A nanobody against the DUF6457 domain-containing protein, one set of changes after another

These notes follow a nanobody (VHH) of 124 residues modelled against the DUF6457 domain-containing protein; the target sequence used here may be one domain of it. Both chains are numbered sequentially from their first residue, so the binder's numbers are not those of an antibody scheme.

Target sequence: MTVMDDWVTAACAELDLDPAEVSVPMVLDLAKDVAHQVLRPGAPVSAYLLGVAVGRGADPAATAARLSRLAGSWPVELDGTAPTG
Starting design: QVQLVESVGGLVQPGDSLRLSCAASGPTDSIVIYAWFRQVPGKEREFVSHIKDNGFTYYADSVEGRFTISRDSAKRTVYLQMNTLAPEDTAAYYCAAVKEESMYSGSKVPISSWGQGTLVTVSS

Predicted starting complex, target first:
Amino acid sequence: MTVMDDWVTAACAELDLDPAEVSVPMVLDLAKDVAHQVLRPGAPVSAYLLGVAVGRGADPAATAARLSRLAGSWPVELDGTAPTG
Amino acid sequence: QVQLVESVGGLVQPGDSLRLSCAASGPTDSIVIYAWFRQVPGKEREFVSHIKDNGFTYYADSVEGRFTISRDSAKRTVYLQMNTLAPEDTAAYYCAAVKEESMYSGSKVPISSWGQGTLVTVSS
């Protein structure tokens, strides 16, 4: 019984969704992967993209795994400018 | 603050190998990328390689196939194995780290911490 559990229950009720069909851990794992491996604002965007794909019939776990694999191999472009000292 | 200390570089002959190490200290749990850069005097610092905390590696075209970045989490150390060295590899090599907080940018991700640099000279 956490604030997250209470929020998800309430949000699902508002949207007429069954919270038992929602995997919060799966979404949080995807969000963590994107935030660490691509960029932090990509985390909520990726969660939304997952929802769109699932709403169109994609399997939730397989789709999240595909996005996590893409994030994991994402080449981050670094700014190597030396600090002004 | 994360602190990075590179190993002593050296003077080597063309074709030789050299292994650099970079010891990390401080709050290193938040680091998501370690990288190596190098700088020839009078030129801009250039990217050499990076390793993400999931183990994925990436290399500049000029070093791919010759250099290998790796990491030992237990020792909090990042390595750069440099094989088949050539005079054009002569540069000051810098260890760099990126914290997860820096992964916010919509463009290039800024370096959070730099090492002091170490000179590698490959004789011509």

In the model, the starting design sits where the end of one target helix, with H36, Q37, R40 and P41, meets a later stretch running from A71 to P83. The middle of the binder's CDR3 lies along both. Its V109 packs on the target's V76 and L78 and pairs backbone to backbone with E77 and D79, while M103 pairs the same way with R40. K108 lies against E77, L78 and D79, I111 against L78, and Y104 against P41. From CDR2, K52 reaches Q37 and the backbone of Q37, A71, G72 and W74; D53 and N54 also bond to Q37, F56 packs on S73 and Y58 on P75. CDR1 adds V32 on H36 and I33 on V76 and L78. Framework residues F37, R45 and W114 cover the edge near G80, A82 and P83.

None of these proteins was made or tested; the structures and the binding outcomes are all computed. Each design below was built on the working design, the best so far, and its changes were kept only if it scored higher.

K52G/Y104W/K108M changed one CDR2 residue and two in CDR3, and the result was inferior by the score to the starting design, which stayed the working design. K52 had held Q37 and several backbone positions, Y104 had packed on P41, and K108 had lain along E77, L78 and D79. The model gave no reliable placement for the new side chains. Glycine has no side chain to replace the lysine's bonds, which may be part of the loss, but the three changes can't be separated.

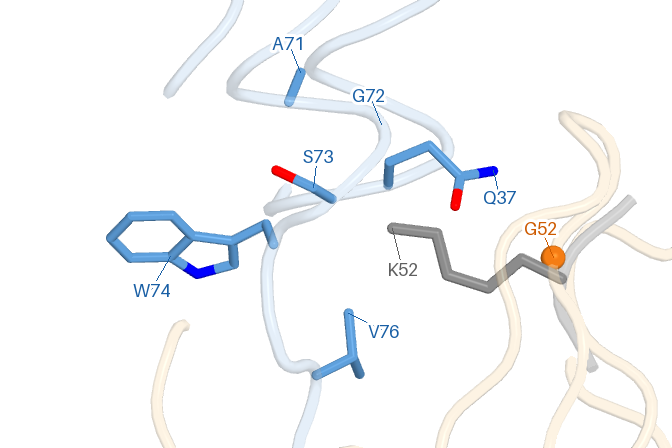
Close-up of K52G, with the old side chain in gray, the new one in orange and the target's Q37, A71, G72, S73, W74 and V76 in blue. The close-ups each come from a single predicted structure, whose polar contacts are dashed; the text counts only contacts that most of the models share.

K99G/Y104D/P110S, all in CDR3, came out level by the score with the working design, and was not kept. K99 had no steady contact with the target, and neither did G99. D104 touched R40 and P41 only lightly, where the tyrosine had packed on P41. Position 110 stayed at the fringe of D79 with either residue. Little that mattered to the modelled interface seems to have moved, though opposing effects could also have cancelled.

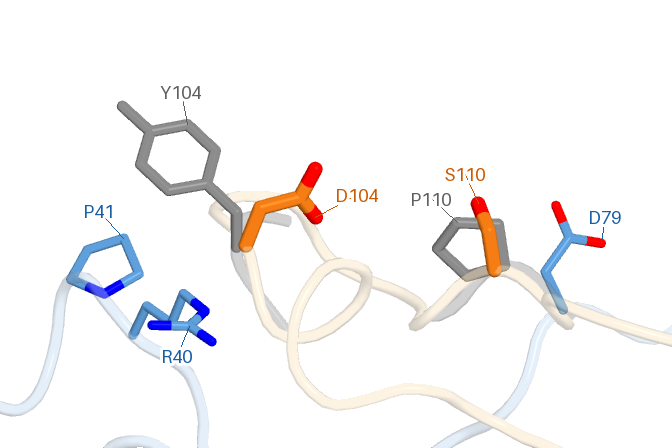
Close-up of Y104D and P110S, with the target's R40, P41 and D79.

I33V, a single change in CDR1, also left the score about where it was, so isoleucine stayed. I33 had packed on the target's V76 and L78; the shorter valine kept V76 and lost L78. In the same model, the binder's H50 and K52 gained contacts with V76, and H50 with P75 as well. Valine is still hydrophobic, which probably explains why so little was lost.

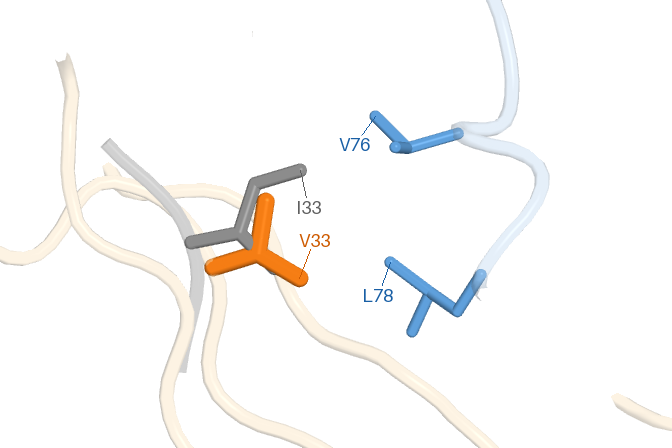
Close-up of I33V, with the target's V76 and L78.

K108R swapped one positively charged CDR3 side chain for another, and by the score the two were equivalent; the lysine was retained. Both packed on E77, L78 and D79, and the arginine also formed a salt bridge with E77. That extra contact brought no predicted gain. The likely reason is that the lysine already supplied a positive charge beside these two acidic target residues.

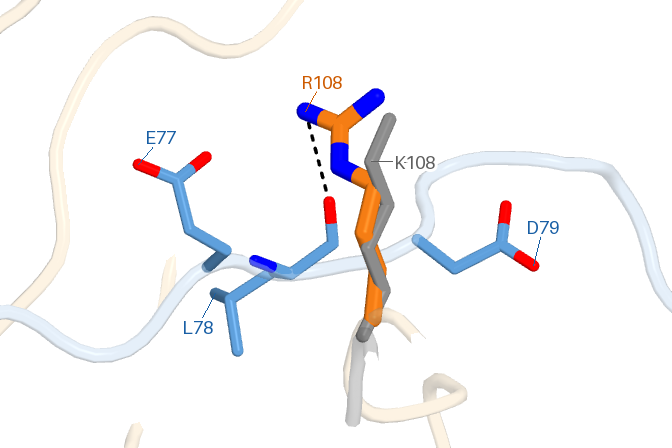
Close-up of K108R, with the target's E77, L78 and D79.

G106F/V109F put two phenylalanines into CDR3, and the pair was superior by the score, so it became the working design. G106 had made no steady contact, while F106 packed on the target's P41. F109 kept the valine's hold on V76 and L78, added L39, and preserved the backbone pairing with E77 and D79. Elsewhere E100 lost its bond to H36 and M103 its contact with V76. More hydrophobic surface against P41 and L39 is a plausible reason for the gain, but the two changes came together and neither can be credited alone.

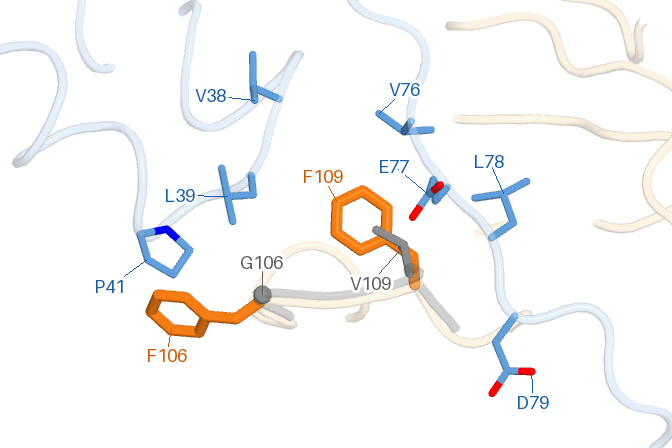
Close-up of V109F and G106F, with the target's V38, L39, P41, V76, E77, L78 and D79.

Y104D/K108P brought an acid and a proline into CDR3 and was on a par by the score with the working design, which was unchanged. Y104 now packed on R40, and D104 replaced that with a salt bridge to the same arginine. P108 still lay against E77, L78 and D79, but without the lysine's charge. One reading is that a gain at 104 was offset by a loss at 108; this design alone can't show it.

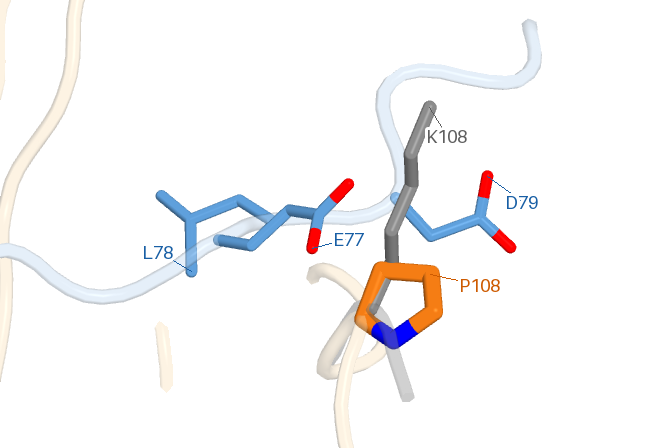
Close-up of K108P, with the target's E77, L78 and D79.

K52R tested the central CDR2 lysine by itself, and the arginine was inferior by the score. The lysine stayed. It had bonded to Q37 and to the backbone of Q37, A71, G72 and W74, whereas the arginine could not be placed with confidence. Since the positive charge was conserved, charge alone does not seem to be enough here; arginine's larger head group may fit this spot less well.

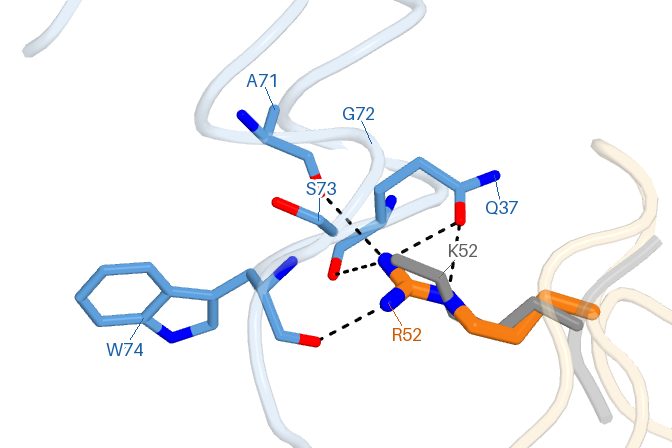
Close-up of K52R, with the target's Q37, A71, G72, S73 and W74.

Y58L, at the end of CDR2, made no real difference to the score, and Y58 remained. Tyrosine and leucine both packed on the target's P75. Around them, I33 and H50 lost contacts with V76 and F56 lost W74, while M103 picked up R40. A hydrophobic side chain against the proline appears sufficient, with no clear need for an aromatic ring at this position.

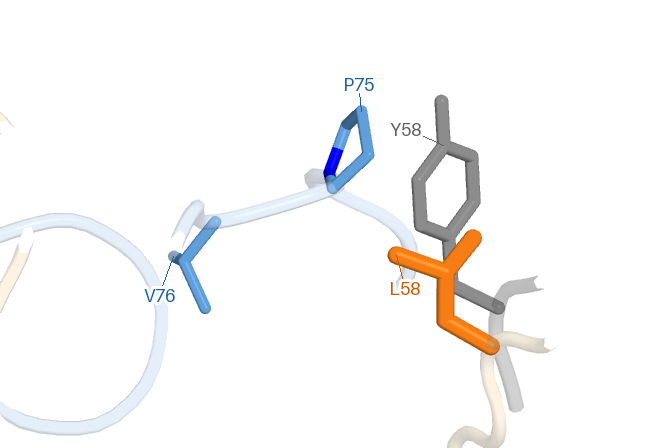
Close-up of Y58L, with the target's P75 and V76.

Y58W/F109Y enlarged one aromatic residue in CDR2 and gave another, in CDR3, a hydroxyl group. By the score this design was inferior, and neither change was kept. The contacts don't say why: W58 still packed on P75, and Y109 kept all of the phenylalanine's contacts and added a hydrogen bond to the backbone of V38. An extra modelled bond did not bring a better prediction.

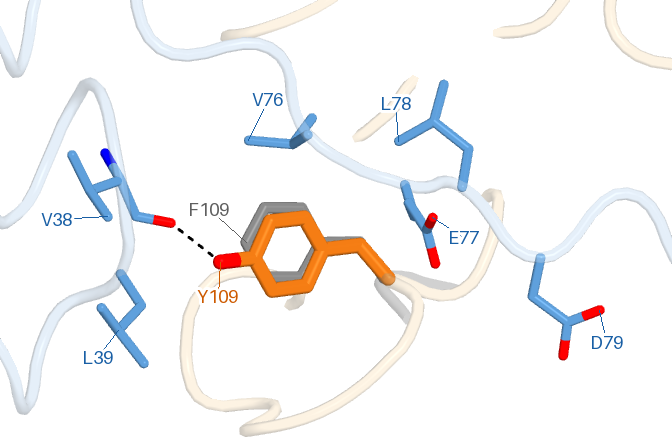
Close-up of F109Y, with the target's V38, L39, V76, E77, L78 and D79.

F56Y/V98L/F109Y spread three modest substitutions over CDR2 and CDR3, and again the score was inferior, leaving the working design as it was. F56 had packed on S73, W74 and P75, V98 on L78, and F109 on L39, V76 and L78. None of the three replacements settled into a dependable position. Two of them add a polar hydroxyl to a side chain that had packed on mostly hydrophobic residues, which may have counted against them, but the effects can't be told apart.

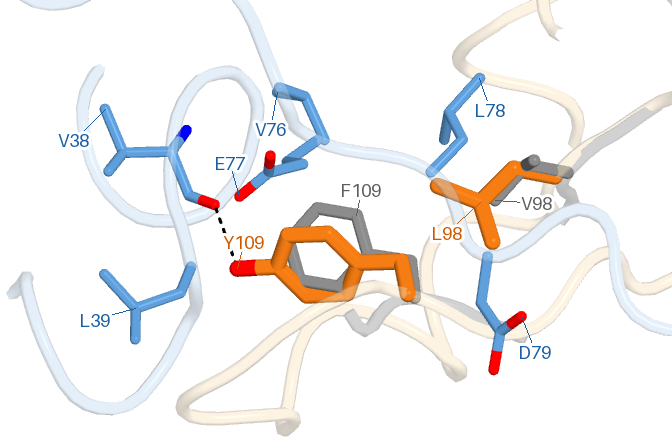
Close-up of F109Y and V98L, with the target's V38, L39, V76, E77, L78 and D79.

V98N/F106Y/I111L, three changes in CDR3, produced a design far inferior by the score, and it was dropped. V98 and I111 had both packed on the target's L78, and F106 on P41; the model could place none of the new side chains reliably. Asparagine is polar where valine had met a leucine, so it is a reasonable suspect for part of the large drop. Nothing here isolates it from the other two.

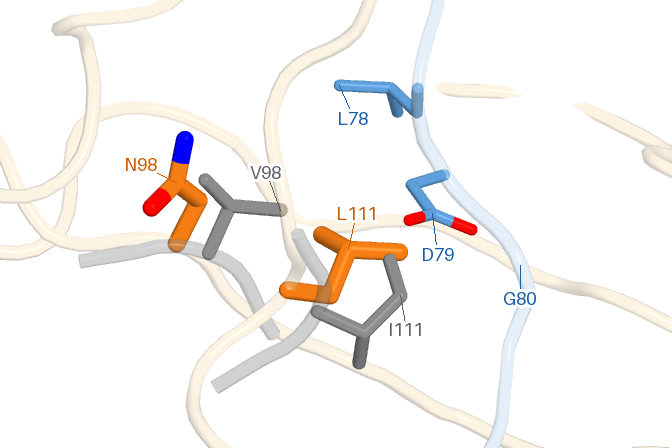
Close-up of I111L and V98N, with the target's L78, D79 and G80.

Y104D, this time on its own, was superior by the score and became the working design. The tyrosine had packed on the target's R40; the aspartate formed a salt bridge with it. An acid facing a basic residue is a natural match, and that is the likely reason for the gain. It also makes it more plausible that proline at 108 had held back the earlier design that carried both changes.

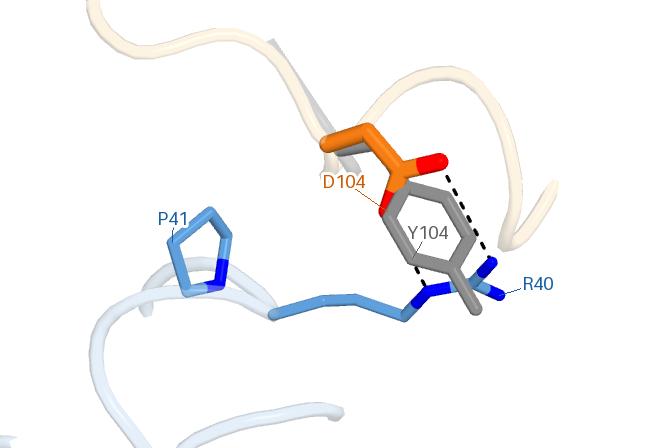
Close-up of Y104D, with the target's R40 and P41.

I33L/K52G/E100V altered all three CDRs at once, and the outcome was far inferior by the score. All three original residues stayed. I33 had packed on V76 and L78, K52 had held Q37 and its neighbours, and E100 had formed a salt bridge with R40. No trustworthy placement came back for any replacement. Glycine and valine can't restore the lost charged contacts, which probably contributed, though the share of each change is unknown.

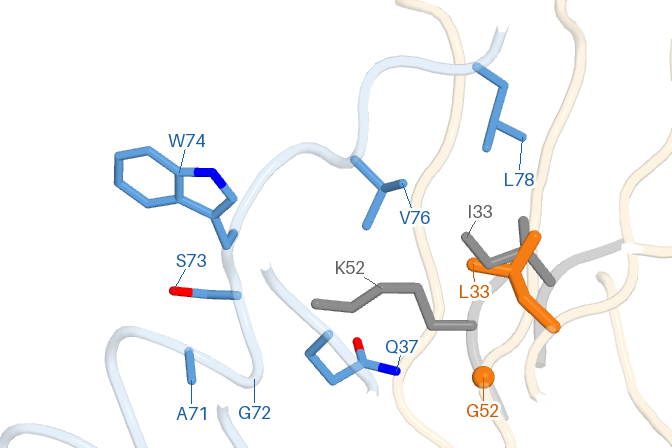
Close-up of K52G and I33L, with the target's Q37, A71, G72, S73, W74, V76 and L78.

N54K/V98I, one change in CDR2 and one in CDR3, was inferior by the score and was not carried forward. N54 had bonded to Q37 and to the backbone of G72; K54 gave these up for a salt bridge with the target's D33. I98 packed on L78 just as the valine had. Meanwhile I33 lost both V76 and L78. The new charge pair apparently did not make up for the contacts lost, but the two changes remain entangled.

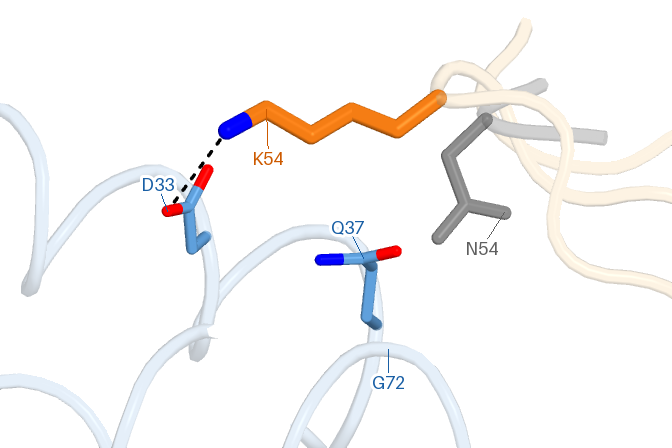
Close-up of N54K, with the target's D33, Q37 and G72.

S107G/K108P/F109V rewrote three neighbouring CDR3 residues and finished level by the score with the working design, so none was adopted. G107 only grazed L39. P108 kept E77 and D79 but lost L78, and V109 gave up L39 while holding V76, L78 and the backbone pairing. V98 also lost L78. The smaller residue at 109 was evidently tolerated in this company, but its own effect can't be read from the trio.

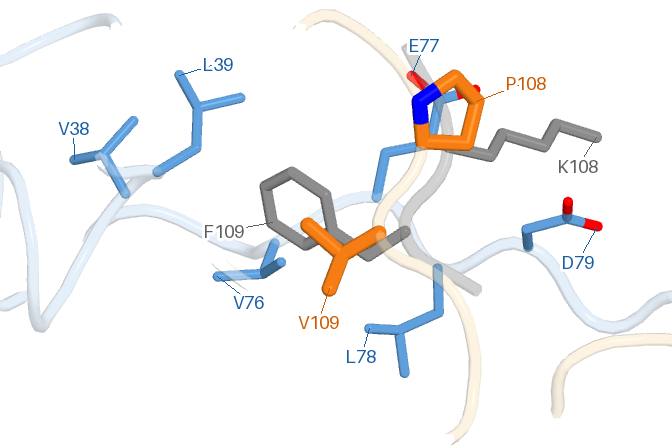
Close-up of F109V and K108P, with the target's V38, L39, V76, E77, L78 and D79.

K99D reversed the charge of a CDR3 residue that had no steady contact with the target, and the design was inferior by the score. K99 stayed. The aspartate made no steady contact either. Several other contacts shifted: I33 lost V76 and F56 lost P75, while V32 gained H36 and H50 gained L78. These give no clear explanation, so the drop is best remembered as a warning that a residue outside the modelled contacts can still matter to the prediction.

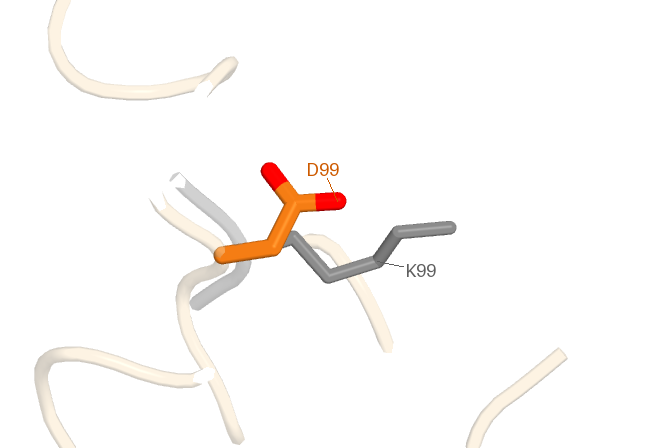
Close-up of K99D, where no target residue is close enough to be drawn.

D53S, a single change in CDR2, was neither better nor worse by the score, and the aspartate was kept for the time being. Both residues made a hydrogen bond to the target's Q37. Glutamine carries no charge, so a small polar side chain can probably serve here as well as an acid.

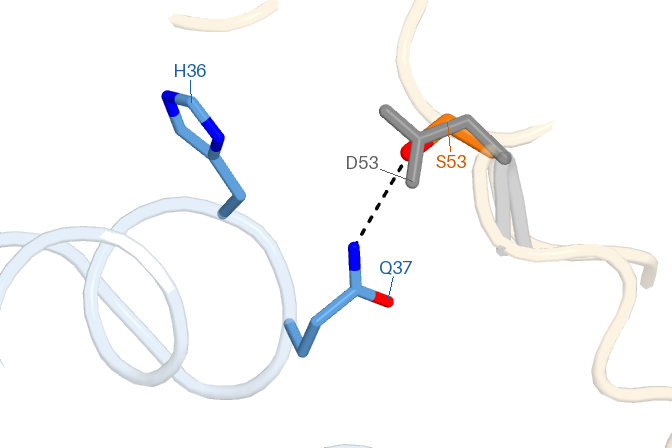
Close-up of D53S, with the target's H36 and Q37.

D53S/S105T/F109V joined that CDR2 change to two in CDR3, and the combination was superior by the score; it became the working design. S53 again bonded to Q37. T105 made only light contact, now with P41 as well as L39. V109 lost L39 but kept V76, L78 and the backbone pairing, and K108 gained a salt bridge with E77. Because D53S had made no difference alone, the gain more likely came from the other two changes or from the combination. The contacts don't settle which.

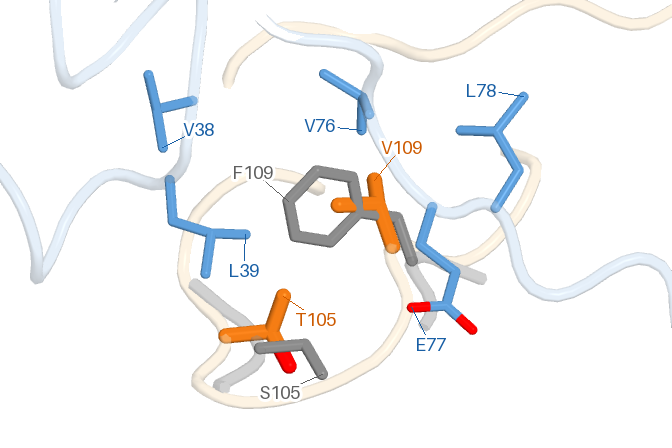
Close-up of F109V and S105T, with the target's V38, L39, V76, E77 and L78.

F56L/K108Q removed an aromatic ring from CDR2 and a charge from CDR3, and the design was far inferior by the score, so both original residues stayed. L56 kept S73 but lost W74 and P75. Q108 still packed on E77 and D79, but it lost L78 and the salt bridge with E77. Losing the ring and the positive charge are both plausible causes, and the pair does not show which weighed more.

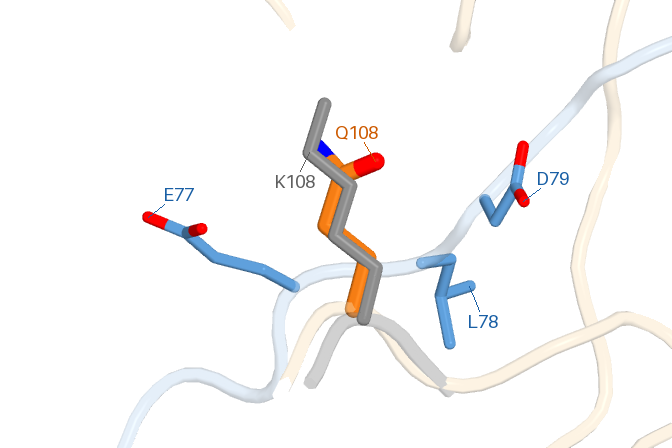
Close-up of K108Q, with the target's E77, L78 and D79.

The best design overall was therefore the one with D53S/S105T/F109V. Compared with the starting design it carries D53S, Y104D, S105T and G106F, with valine back at position 109, and it is far superior by the score. Its modelled interface is only moderately confident. In this final model D104 packs on R40 without the salt bridge seen when the change was first made, so that contact should be held loosely.

Final design: QVQLVESVGGLVQPGDSLRLSCAASGPTDSIVIYAWFRQVPGKEREFVSHIKSNGFTYYADSVEGRFTISRDSAKRTVYLQMNTLAPEDTAAYYCAAVKEESMDTFSKVPISSWGQGTLVTVSS

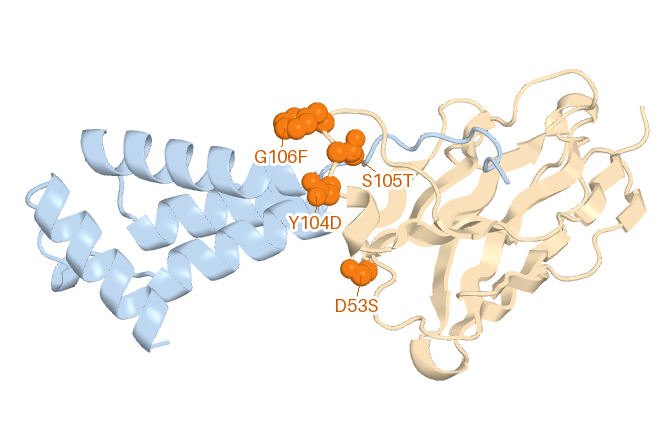
The whole final complex, with the target in pale blue, the binder in pale orange and the side chains that differ from the starting design as orange spheres.

What does this target want from a binder? The predictions favor a lysine at 52 above all, reaching Q37 and the backbone from A71 to W74. Arginine was inferior there on its own, and both designs with glycine did poorly in company. Beside it, 53 needs only a small polar residue able to bond to Q37, and asparagine at 54 looks worth keeping, though its lysine variant was tried only alongside another change.

The hydrophobic patch of V76 and L78 calls for hydrophobic side chains at 33, 98, 109 and 111. Valine did as well as isoleucine at 33. At 109, valine and phenylalanine both appeared in successful designs, while both designs with tyrosine were inferior. Every replacement at 98 and the leucine at 111 came in losing combinations, so keeping valine and isoleucine there is the cautious choice. Against S73, W74 and P75, phenylalanine at 56 is favored, again on combined evidence, while 58 accepts tyrosine or leucine.

Near R40 and P41, the best-supported choice is an acid at 104, which was superior on its own. Phenylalanine at 106 entered with a winning pair and is a reasonable companion. Facing E77 and D79, position 108 suits a positive charge, lysine or arginine; proline brought no gain in either design that had it, and the glutamine and methionine designs both fell short.

The things to avoid are trading K52 for another residue, putting polar groups into the V76 and L78 patch, and placing an acid at 99, even though that residue touches nothing in the model. It is also unwise to judge a change by its added contacts alone: new bonds or salt bridges from Y109, K54 and R108 came with no predicted improvement.